User: The target, a bacterial nucleoside 2-deoxyribosyltransferase: MGGLSRPEKSVYLAGAIERAPDGGATWRSRVQALLTQLGFSVFNPCIEEFEVLDAEEKKHFRQWKTENPERFQKAIRKILDRDLHHLMHHTALIVCYFDRYAMEGAGTAGELTLAYWAGIPVYLVLGIPRADVPSWILGCATRIFEDFTSLEEAFREHCRNGQVSAMVAGGGHGL
The starting nanobody, numbered sequentially along its chain: QVQLVESGGGLVQPGRSLRLSCAASGYDISPFAVAWYRQAPGKQRELVASIRRRGITDYADSVKGRFTISRDNGKNTVYLQMNSLKPEDTAVYYCNVPLFDYWGQGTQVTVSS

Folding the sequences together gives this model.
């Protein structure tokens, strides 16, 4: 946000992609459907990942991890740059699903650390027992949820509690 | 029932100061960014300043150096200190939690000789 145009209402869906059996798509689709219905913008890295890669990169970059590390690095940096730009400049809240796949990788922890430092609230959904979650990750969280049902109810409650104000100029931009 | 209530507006001469308050009730807003907007008659609402959870602030160019946003988490309240006021600062000032689109009713600031 250059020049302070408009505070962001975007929700970033953090969690495992590479290591997750379904790429982390199922839970993101569920959460995105509700949040979109409630009027939030949603950044879903599972969908956005391929917008920055060209056709050859999409087809081969994961093979390059071992076969051509330099090409792999160039490709993964495009994803990193896009995702972190959105996180740092457009994200008002992270919803993070922290399961064992997120714990096995590094990307989720990096995103949560940046959010904590930047003052971006983190809604953490546990996919493993709380006792098994690294202390660092728990420290980054603003609120912690034991399941998606409770997370979803928190968003519904926010919308029910919203103050519908008579915003004369600019039309109806709230939920 | 979330409610944001602005106060501290009034009529002042150019060059004077005012301090606006935005008191939140029914919800703890301390984890979230809070913004001040203003709207002059016949104009679009514009963003003035914002503050994040850790006190990280940002300002519109037109008010930078003159306005200071701050927060008191213990009182669930956000402030806008407005120094060196100019006639062009005349507007209704609104408090807002952008993430959940919570808005206050606004407080009038008039800067006039």
């Amino acid at each position: 946000m250059g020049g302070l145009s408009r505070p962001e209402k975007s929700v970033y869906l953090a969690g495992a992609i590479e290591r997750a059996p379904d790429g982390g798509a199922t839970w993101r689709s569920r959460v995105q459907a509700l949040l979109t219905q409630l009027g939030f913008s949603v950044f879903n890295p599972c969908i956005e990942e391929f917008e920055v890669l060209d056709a050859e990169e999409k087809k081969h970059f994961r093979q390059w991890k071992t076969e051509n590390p330099e090409r792999f690095q160039k490709a993964i940096r495009k994803i990193l740059d896009r995702d972190l730009h959105h996180l740092m400049h457009h994200t008002a809240l992270i919803v993070c699903y922290f399961d064992r796949y997120a714990m096995e990788g590094a990307g989720t922890a990096g995103e949560l650390t940046l959010a904590y430092w930047a003052g971006i609230p983190v809604y953490l959904v546990l996919g493993i027992p709380r006792a098994d979650v690294p202390s660092w990750i728990l420290g980054c969280a603003t609120r912690i949820f034991e399941d998606f049902t409770s997370l979803e109810e928190a968003f519904r409650e926010h919308c029910r509690n919203g103050q519908v104000s008579a915003m004369v100029a600019g039309g109806g931009h709230g939920l | 029932q979330v409610q944001l209530v602005e106060s501290g507006g009034g009529l002042v001469q150019p060059g004077r100061s005012l301090r606006l308050s935005c008191a939140a009730s029914g919800y703890d807003i301390s984890p979230f960014a809070v913004a001040w907007y203003r709207q002059a008659p016949g104009k679009q609402r514009e963003l003035v300043a914002s503050i994040r959870r850790r006190g990280i602030t940002d300002y519109a160019d037109s008010v930078k150096g003159r306005f200071t946003i701050s927060r008191d988490n213990g009182k669930n309240t956000v402030y806008l200190q407005m120094n060196s006021l100019k006639p062009e600062d005349t507007a209704v000032y609104y408090c807002n939690v952008p993430l959940f689109d919570y808005w206050g009713q606004g407080t009038q600031v008039t800067v006039s000789s």
Where do they meet?

Model: The nanobody's CDR1 lies against target P121, Y123, T142 and H158, while CDR2 meets a helix end and turn, Y116 to G119. CDR3 reaches target P7, H158 and a nonpolar patch of F40, A92 and L93. All structures and binding outcomes here are computed, not measured.

User: Edits are to the nanobody, and the residues they touch are the target's. The parent is the best design so far. Take Y27V, F32R, D58R and F100I. Y27 hydrogen-bonds to H158, F32 touches P121 and Y123, D58 touches L4, and F100 meets F40, F155 and H158. How does this variant stack up?

Model: Far behind the parent in predicted binding, with no reliable pose. Removing three aromatic rings may strip away too much packing.

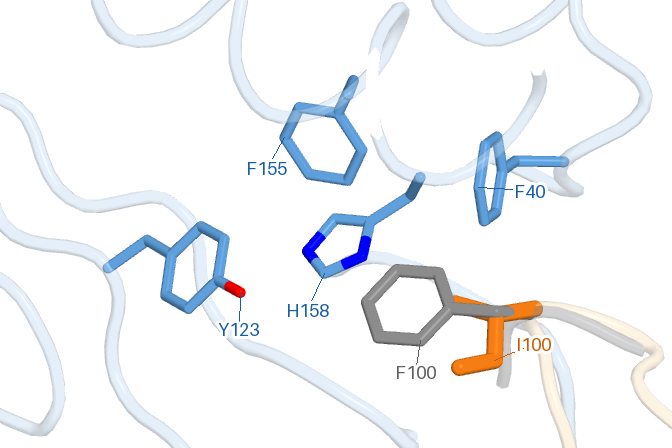
F100I, overlaid on the parent's pose near target F40, F155 and H158, with the old side chain gray, the new orange and target residues blue. Each close-up shows one of several predicted models, with close polar atoms joined by dashes; only those that persist from model to model count as bonds in the text.

User: I56 in CDR2 rests on A118. Does I56V compromise binding?

Model: No, predicted binding is intact. The shorter valine makes no lasting contact, suggesting that this one contributes little.

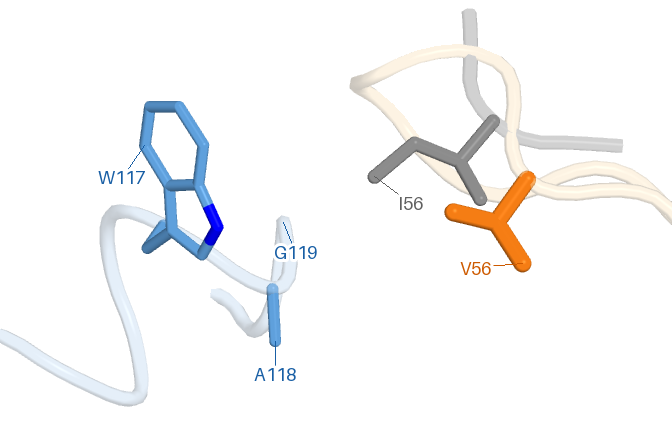
I56V beside target W117, A118 and G119.

User: P31 touches T142, P98 touches P7, and Y102 hydrogen-bonds to H158 and lies against N161 and G162. Evaluate P31Y, P98D and Y102D: better, worse or equivalent?

Model: A much worse binder, by prediction. No dependable pose emerges, so contacts cannot identify the cause.

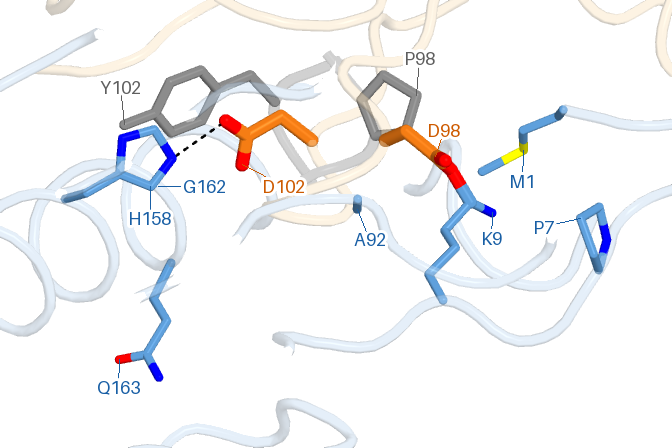
Y102D and P98D near target P7, K9 and H158.

User: R54 hydrogen-bonds to the W117 backbone, while F100 and Y102 both meet H158. Claim: R54Y, F100Y and Y102V together leave binding about equal. True or false?

Model: False; predicted binding is far weaker, and the pose is uncertain. Tyrosine may not reproduce arginine's backbone bond, or its hydroxyl may suit F100's nonpolar surroundings poorly.

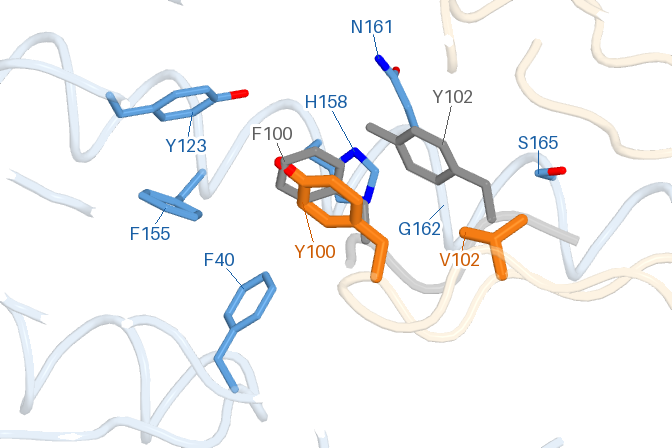
F100Y and Y102V near target F40, F155 and H158.

User: P31 touches T142, R54 bonds to W117, F100 meets F40, and D101 grazes K9. How would P31M, R54K, F100R and D101I change the interaction?

Model: They are predicted to weaken it greatly, leaving no credible pose. Putting a charge among F100's aromatic neighbours is one plausible cost.

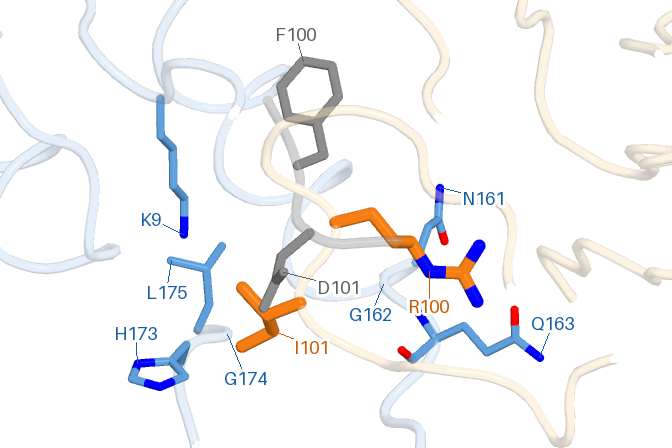
D101I and F100R, overlaid on the parent's pose near target K9, N161 and G162.

User: P31 in CDR1 sits against T142. How does P31D alone compare with the parent?

Model: Ahead in predicted binding, so it becomes the parent. D31 still touches T142, but the pose shifts. Nanobody R52 gains a salt bridge to E8, and R53 trades its Y116 bond for a backbone-to-backbone bond with G119. Y27 loses its H158 bond, and F32 leaves Y123. The benefit probably comes from this repositioning.

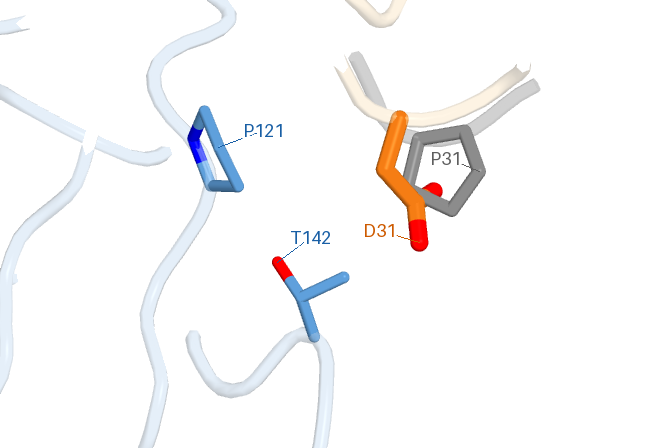
P31D beside target P121 and T142.

User: V34 has no stable contact, R53 meets G119 and T142, I56 skims A118, and P98 touches P7. Do V34M, R53Y, I56V and P98V compromise binding?

Model: Yes, severely in the prediction, and no pose is convincing. I56V was neutral earlier, so suspicion falls on the others.

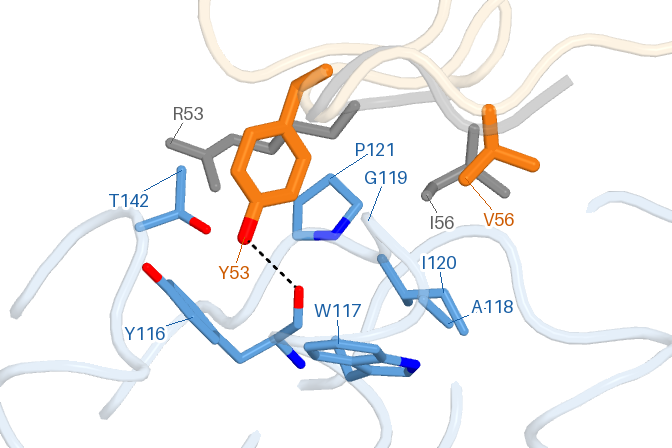
R53Y and I56V near target Y116 to P121.

User: R53 bonds to G119, R54 now rests on Y116, and D58 touches L4. Are R53H, R54N and D58E together better, worse or equivalent?

Model: Far worse, as modelled. H53 bonds to the G119 backbone and E58 keeps L4, but N54 touches G119 instead of Y116. Nanobody D31 gains a bond to Y123 while F32 loses P121. The shorter N54 may be failing to reach a useful contact.

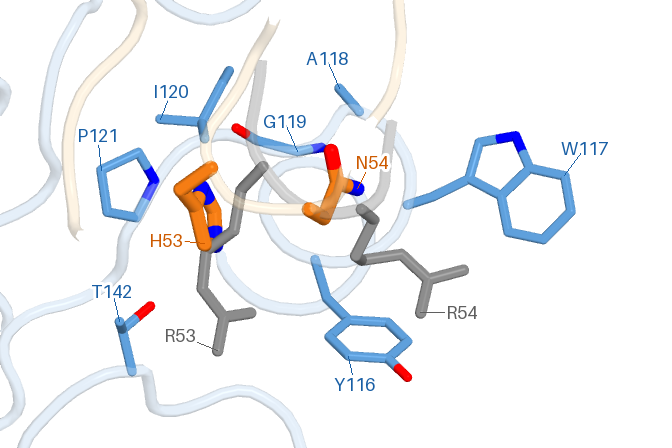
R53H and R54N near target Y116, G119 and P121.

User: Y27 touches H158, V34 has no regular partner, R53 bonds to G119, and Y102 bonds to H158. True or false: a variant with Y27Q, V34M, R53L and Y102R binds about like the parent?

Model: False; it is predicted to bind better, and all four edits carry forward. Q27 hydrogen-bonds to H158, and F32 moves against that histidine as the pose shifts. L53 keeps the G119 backbone bond and packs against P121, a nonpolar ring that plausibly suits leucine. M34 and R102 make no lasting contacts. No single edit can take the credit.

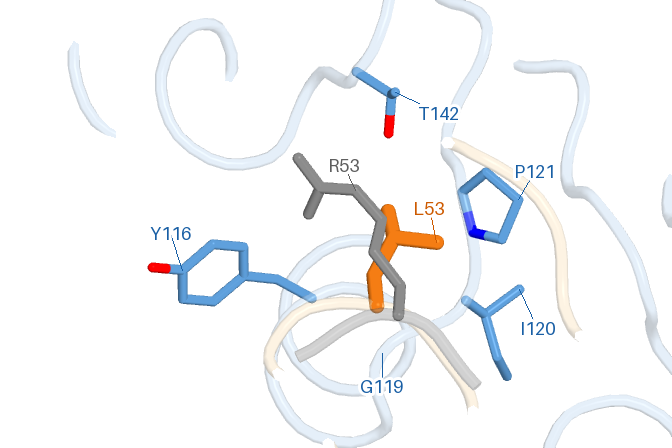
R53L beside target G119, P121 and T142.

User: D31 touches T142, L53 meets G119 and P121, and L99 sits against F40, A92 and L93. What would D31G, L53F and L99G do?

Model: Sharply weaken predicted binding, with no trustworthy pose. Glycine at 99 probably leaves the nonpolar patch uncovered, and the helpful D31 is gone too.

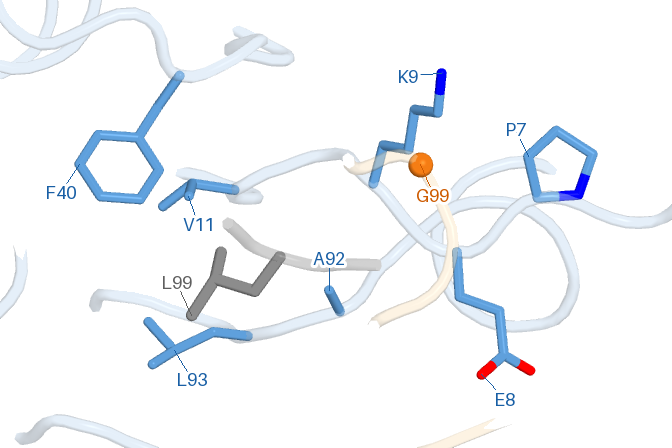
L99G, overlaid on the parent's pose near target F40, A92 and L93.

User: I29 and D58 have no stable contacts in this parent, and P98 touches E8. Where does a variant with I29L, D58N and P98G stand?

Model: Ahead, by prediction, making it the new parent. L29 and N58 hold no steady contacts and G98 only brushes P7 to K9, but nanobody Y37, N96 and W103 now pack against P7. Removing the proline ring may let this target loop settle closer, though P98G is not tested alone.

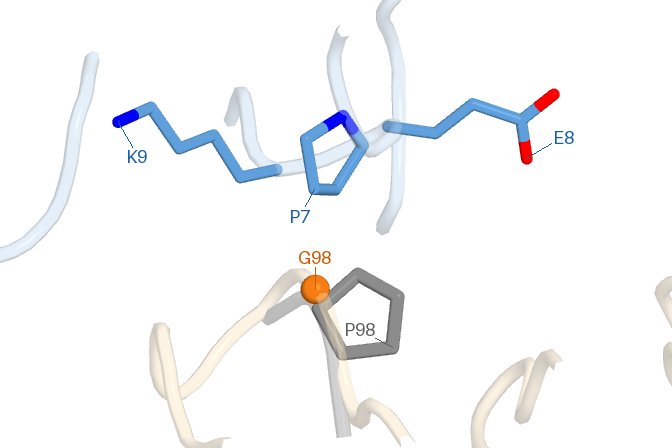
P98G beside target P7, E8 and K9.

User: G26 grazes G162 and Q163, and R52 pairs with E8. R52, L53 and R54 bond to the backbones of A118, G119 and Y116, respectively. Is binding compromised by G26E, R52Y, L53T and R54F?

Model: Yes, predicted binding falls steeply and the pose is unresolved. Losing both arginines likely costs the salt bridge and their backbone bonds.

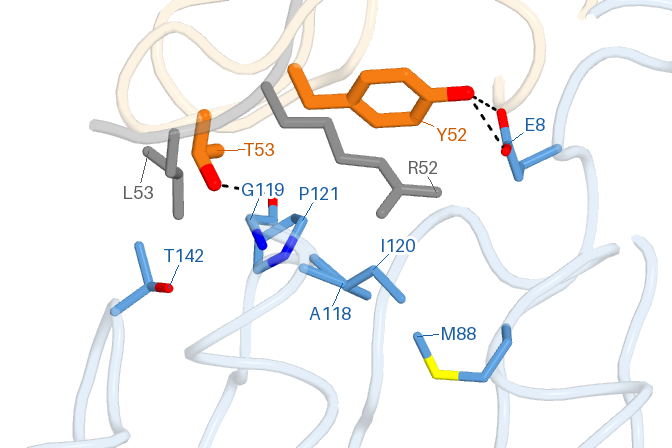
R52Y and L53T near target E8, A118 and G119.

User: G26 skims G162, D28 has no steady partner, I56 touches A118, and L99 covers the nonpolar patch. Evaluate G26S, D28Y, I56L and L99V.

Model: A worse predicted binder. The pose shifts: Y28 meets E157 and H158, L56 keeps A118, and D31 swaps T142 for Y123 and a salt bridge to R143. However, V99 no longer reaches L93, and Q27 loses its H158 bond. Those losses may outweigh the gains.

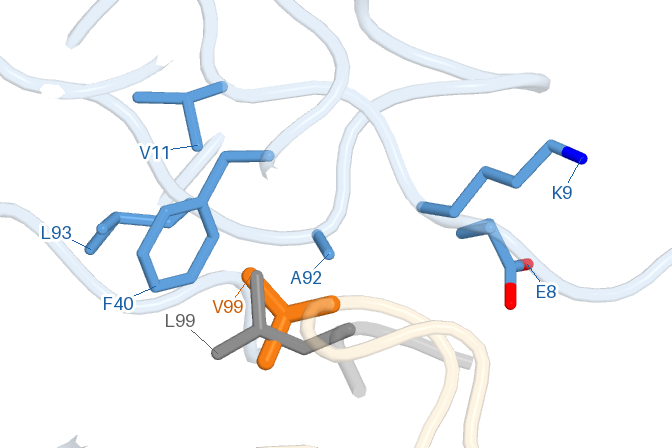
L99V beside target F40, A92 and L93.

User: I56 still rests on A118. Claim: I56V binds about as well as this parent. True or false?

Model: True, about equally in the prediction, and the parent stays. V56 touches A118 and G119, so either branched side chain seems adequate.

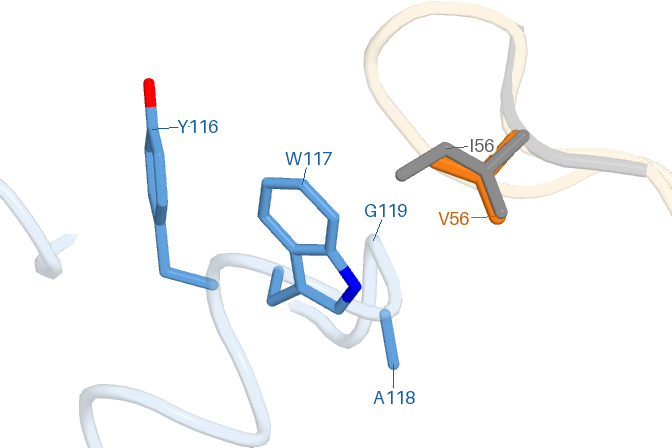
I56V near target A118 and G119.

User: L53 bonds to G119, R54 bonds to Y116, N96 touches P7, and G98 brushes it. How would L53Y, R54A, N96K and G98Y affect the interaction?

Model: They are expected to weaken it greatly, and no pose is reliable. Alanine cannot make arginine's side-chain bond, and the larger residues at 96 and 98 may crowd P7.

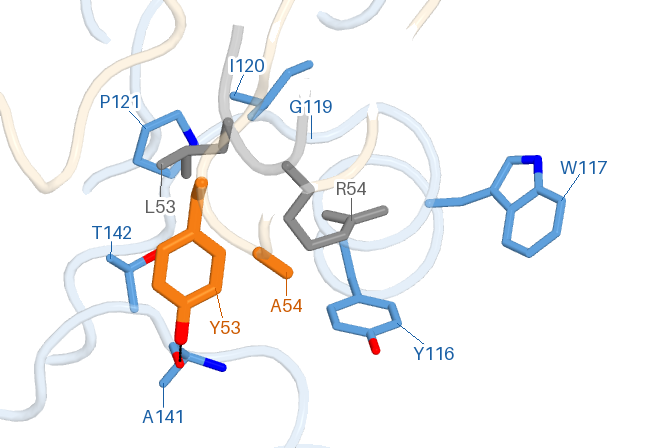
L53Y and R54A near target Y116, G119 and P121.

User: Q27 bonds to H158, R54 bonds to Y116, I56 touches A118, and T57 has no consistent contact. How does the Q27Y, R54N, I56V and T57L variant stack up?

Model: Far behind in predicted binding, without a credible pose. I56V is harmless alone, while R54N also appeared in an earlier setback, making it a suspect.

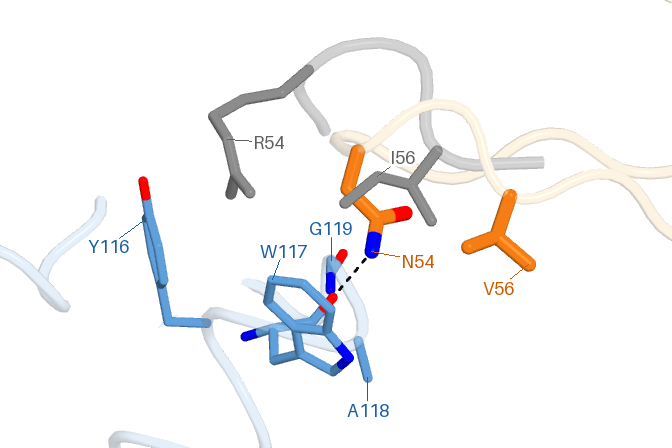
R54N and I56V near target Y116 to G119.

User: D28 lacks a partner, R54 bonds to Y116, I56 touches A118, and G98 skims P7 to K9. Do D28P, R54V, I56L and G98S compromise binding?

Model: Yes, heavily, as computed. S98 bonds to the E8 backbone, but the pose shifts, nanobody N96 and W103 leave P7, and V54 loses contact. The new bond apparently cannot repay those losses.

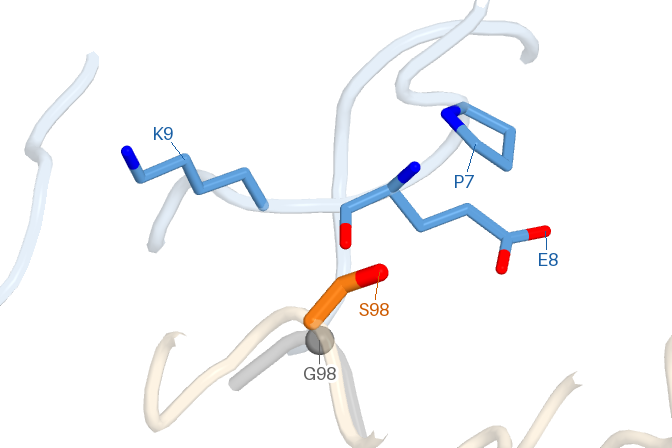
G98S beside target P7, E8 and K9.

User: G26 in CDR1 lightly touches G162 and Q163. Is G26I better, worse or equivalent?

Model: A worse predicted binder. I26 finds no lasting contact, and although L53 gains T142, Q27 loses its H158 bond. That bond also vanished in the G26S variant, so glycine may permit the loop shape that positions Q27.

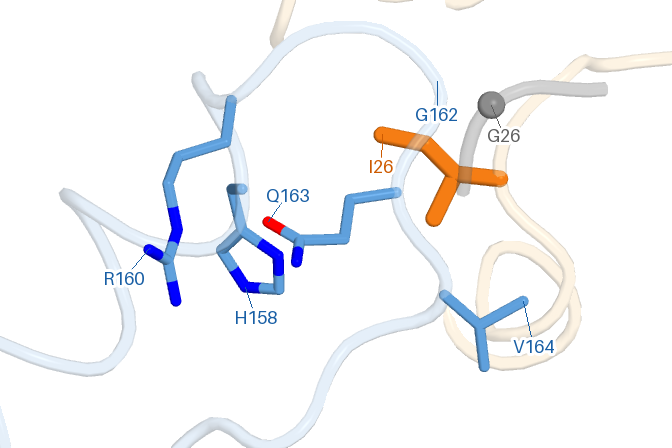
G26I near target H158, G162 and Q163.

User: Which design is best overall?

Model: The one carrying Y27Q, I29L, P31D, V34M, R53L, D58N, P98G and Y102R. It is predicted to bind far better than the start, with a confidently modelled interface.
Its sequence: QVQLVESGGGLVQPGRSLRLSCAASGQDLSDFAMAWYRQAPGKQRELVASIRLRGITNYADSVKGRFTISRDNGKNTVYLQMNSLKPEDTAVYYCNVGLFDRWGQGTQVTVSS

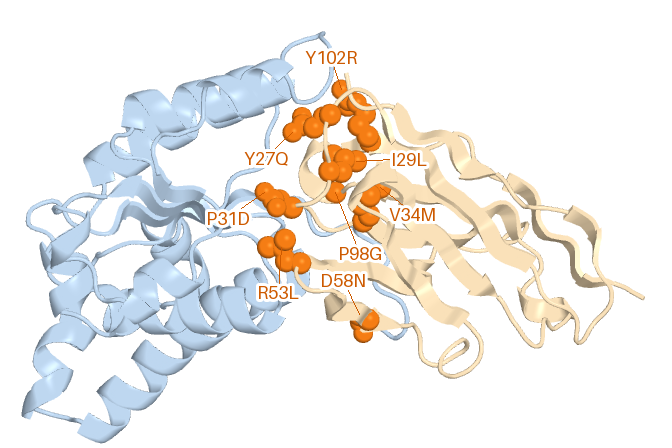
The final complex, with the target pale blue, the nanobody pale orange and side chains that differ from the start as orange spheres.

User: What does this target want from a binder?

Model: The predictions favor nonpolar coverage combined with well-placed polar bonds. Nanobody L99 covers target F40, A92 and L93, while aromatic F100 meets F40 and H158. In CDR2, long, positive R52 and R54 reach the target backbone at A118 and Y116, and R52 also pairs with E8. Between them, L53 bonds to G119 through its backbone and packs against P121.

In CDR1, they favor aspartate at 31, the only gain traced to a single edit, with polar Q27 and aromatic F32 at target H158. Glycine at 98 accompanies the packing of nanobody Y37, N96 and W103 around target P7, and acidic D101 pairs with target K9. Position 56 accepts isoleucine or valine.

They argue against replacing G26, shrinking L99, putting aromatics at 53, enlarging G98, or changing R52, R54 or F100. Apart from G26, those warnings come from combined edits, so individual blame remains uncertain.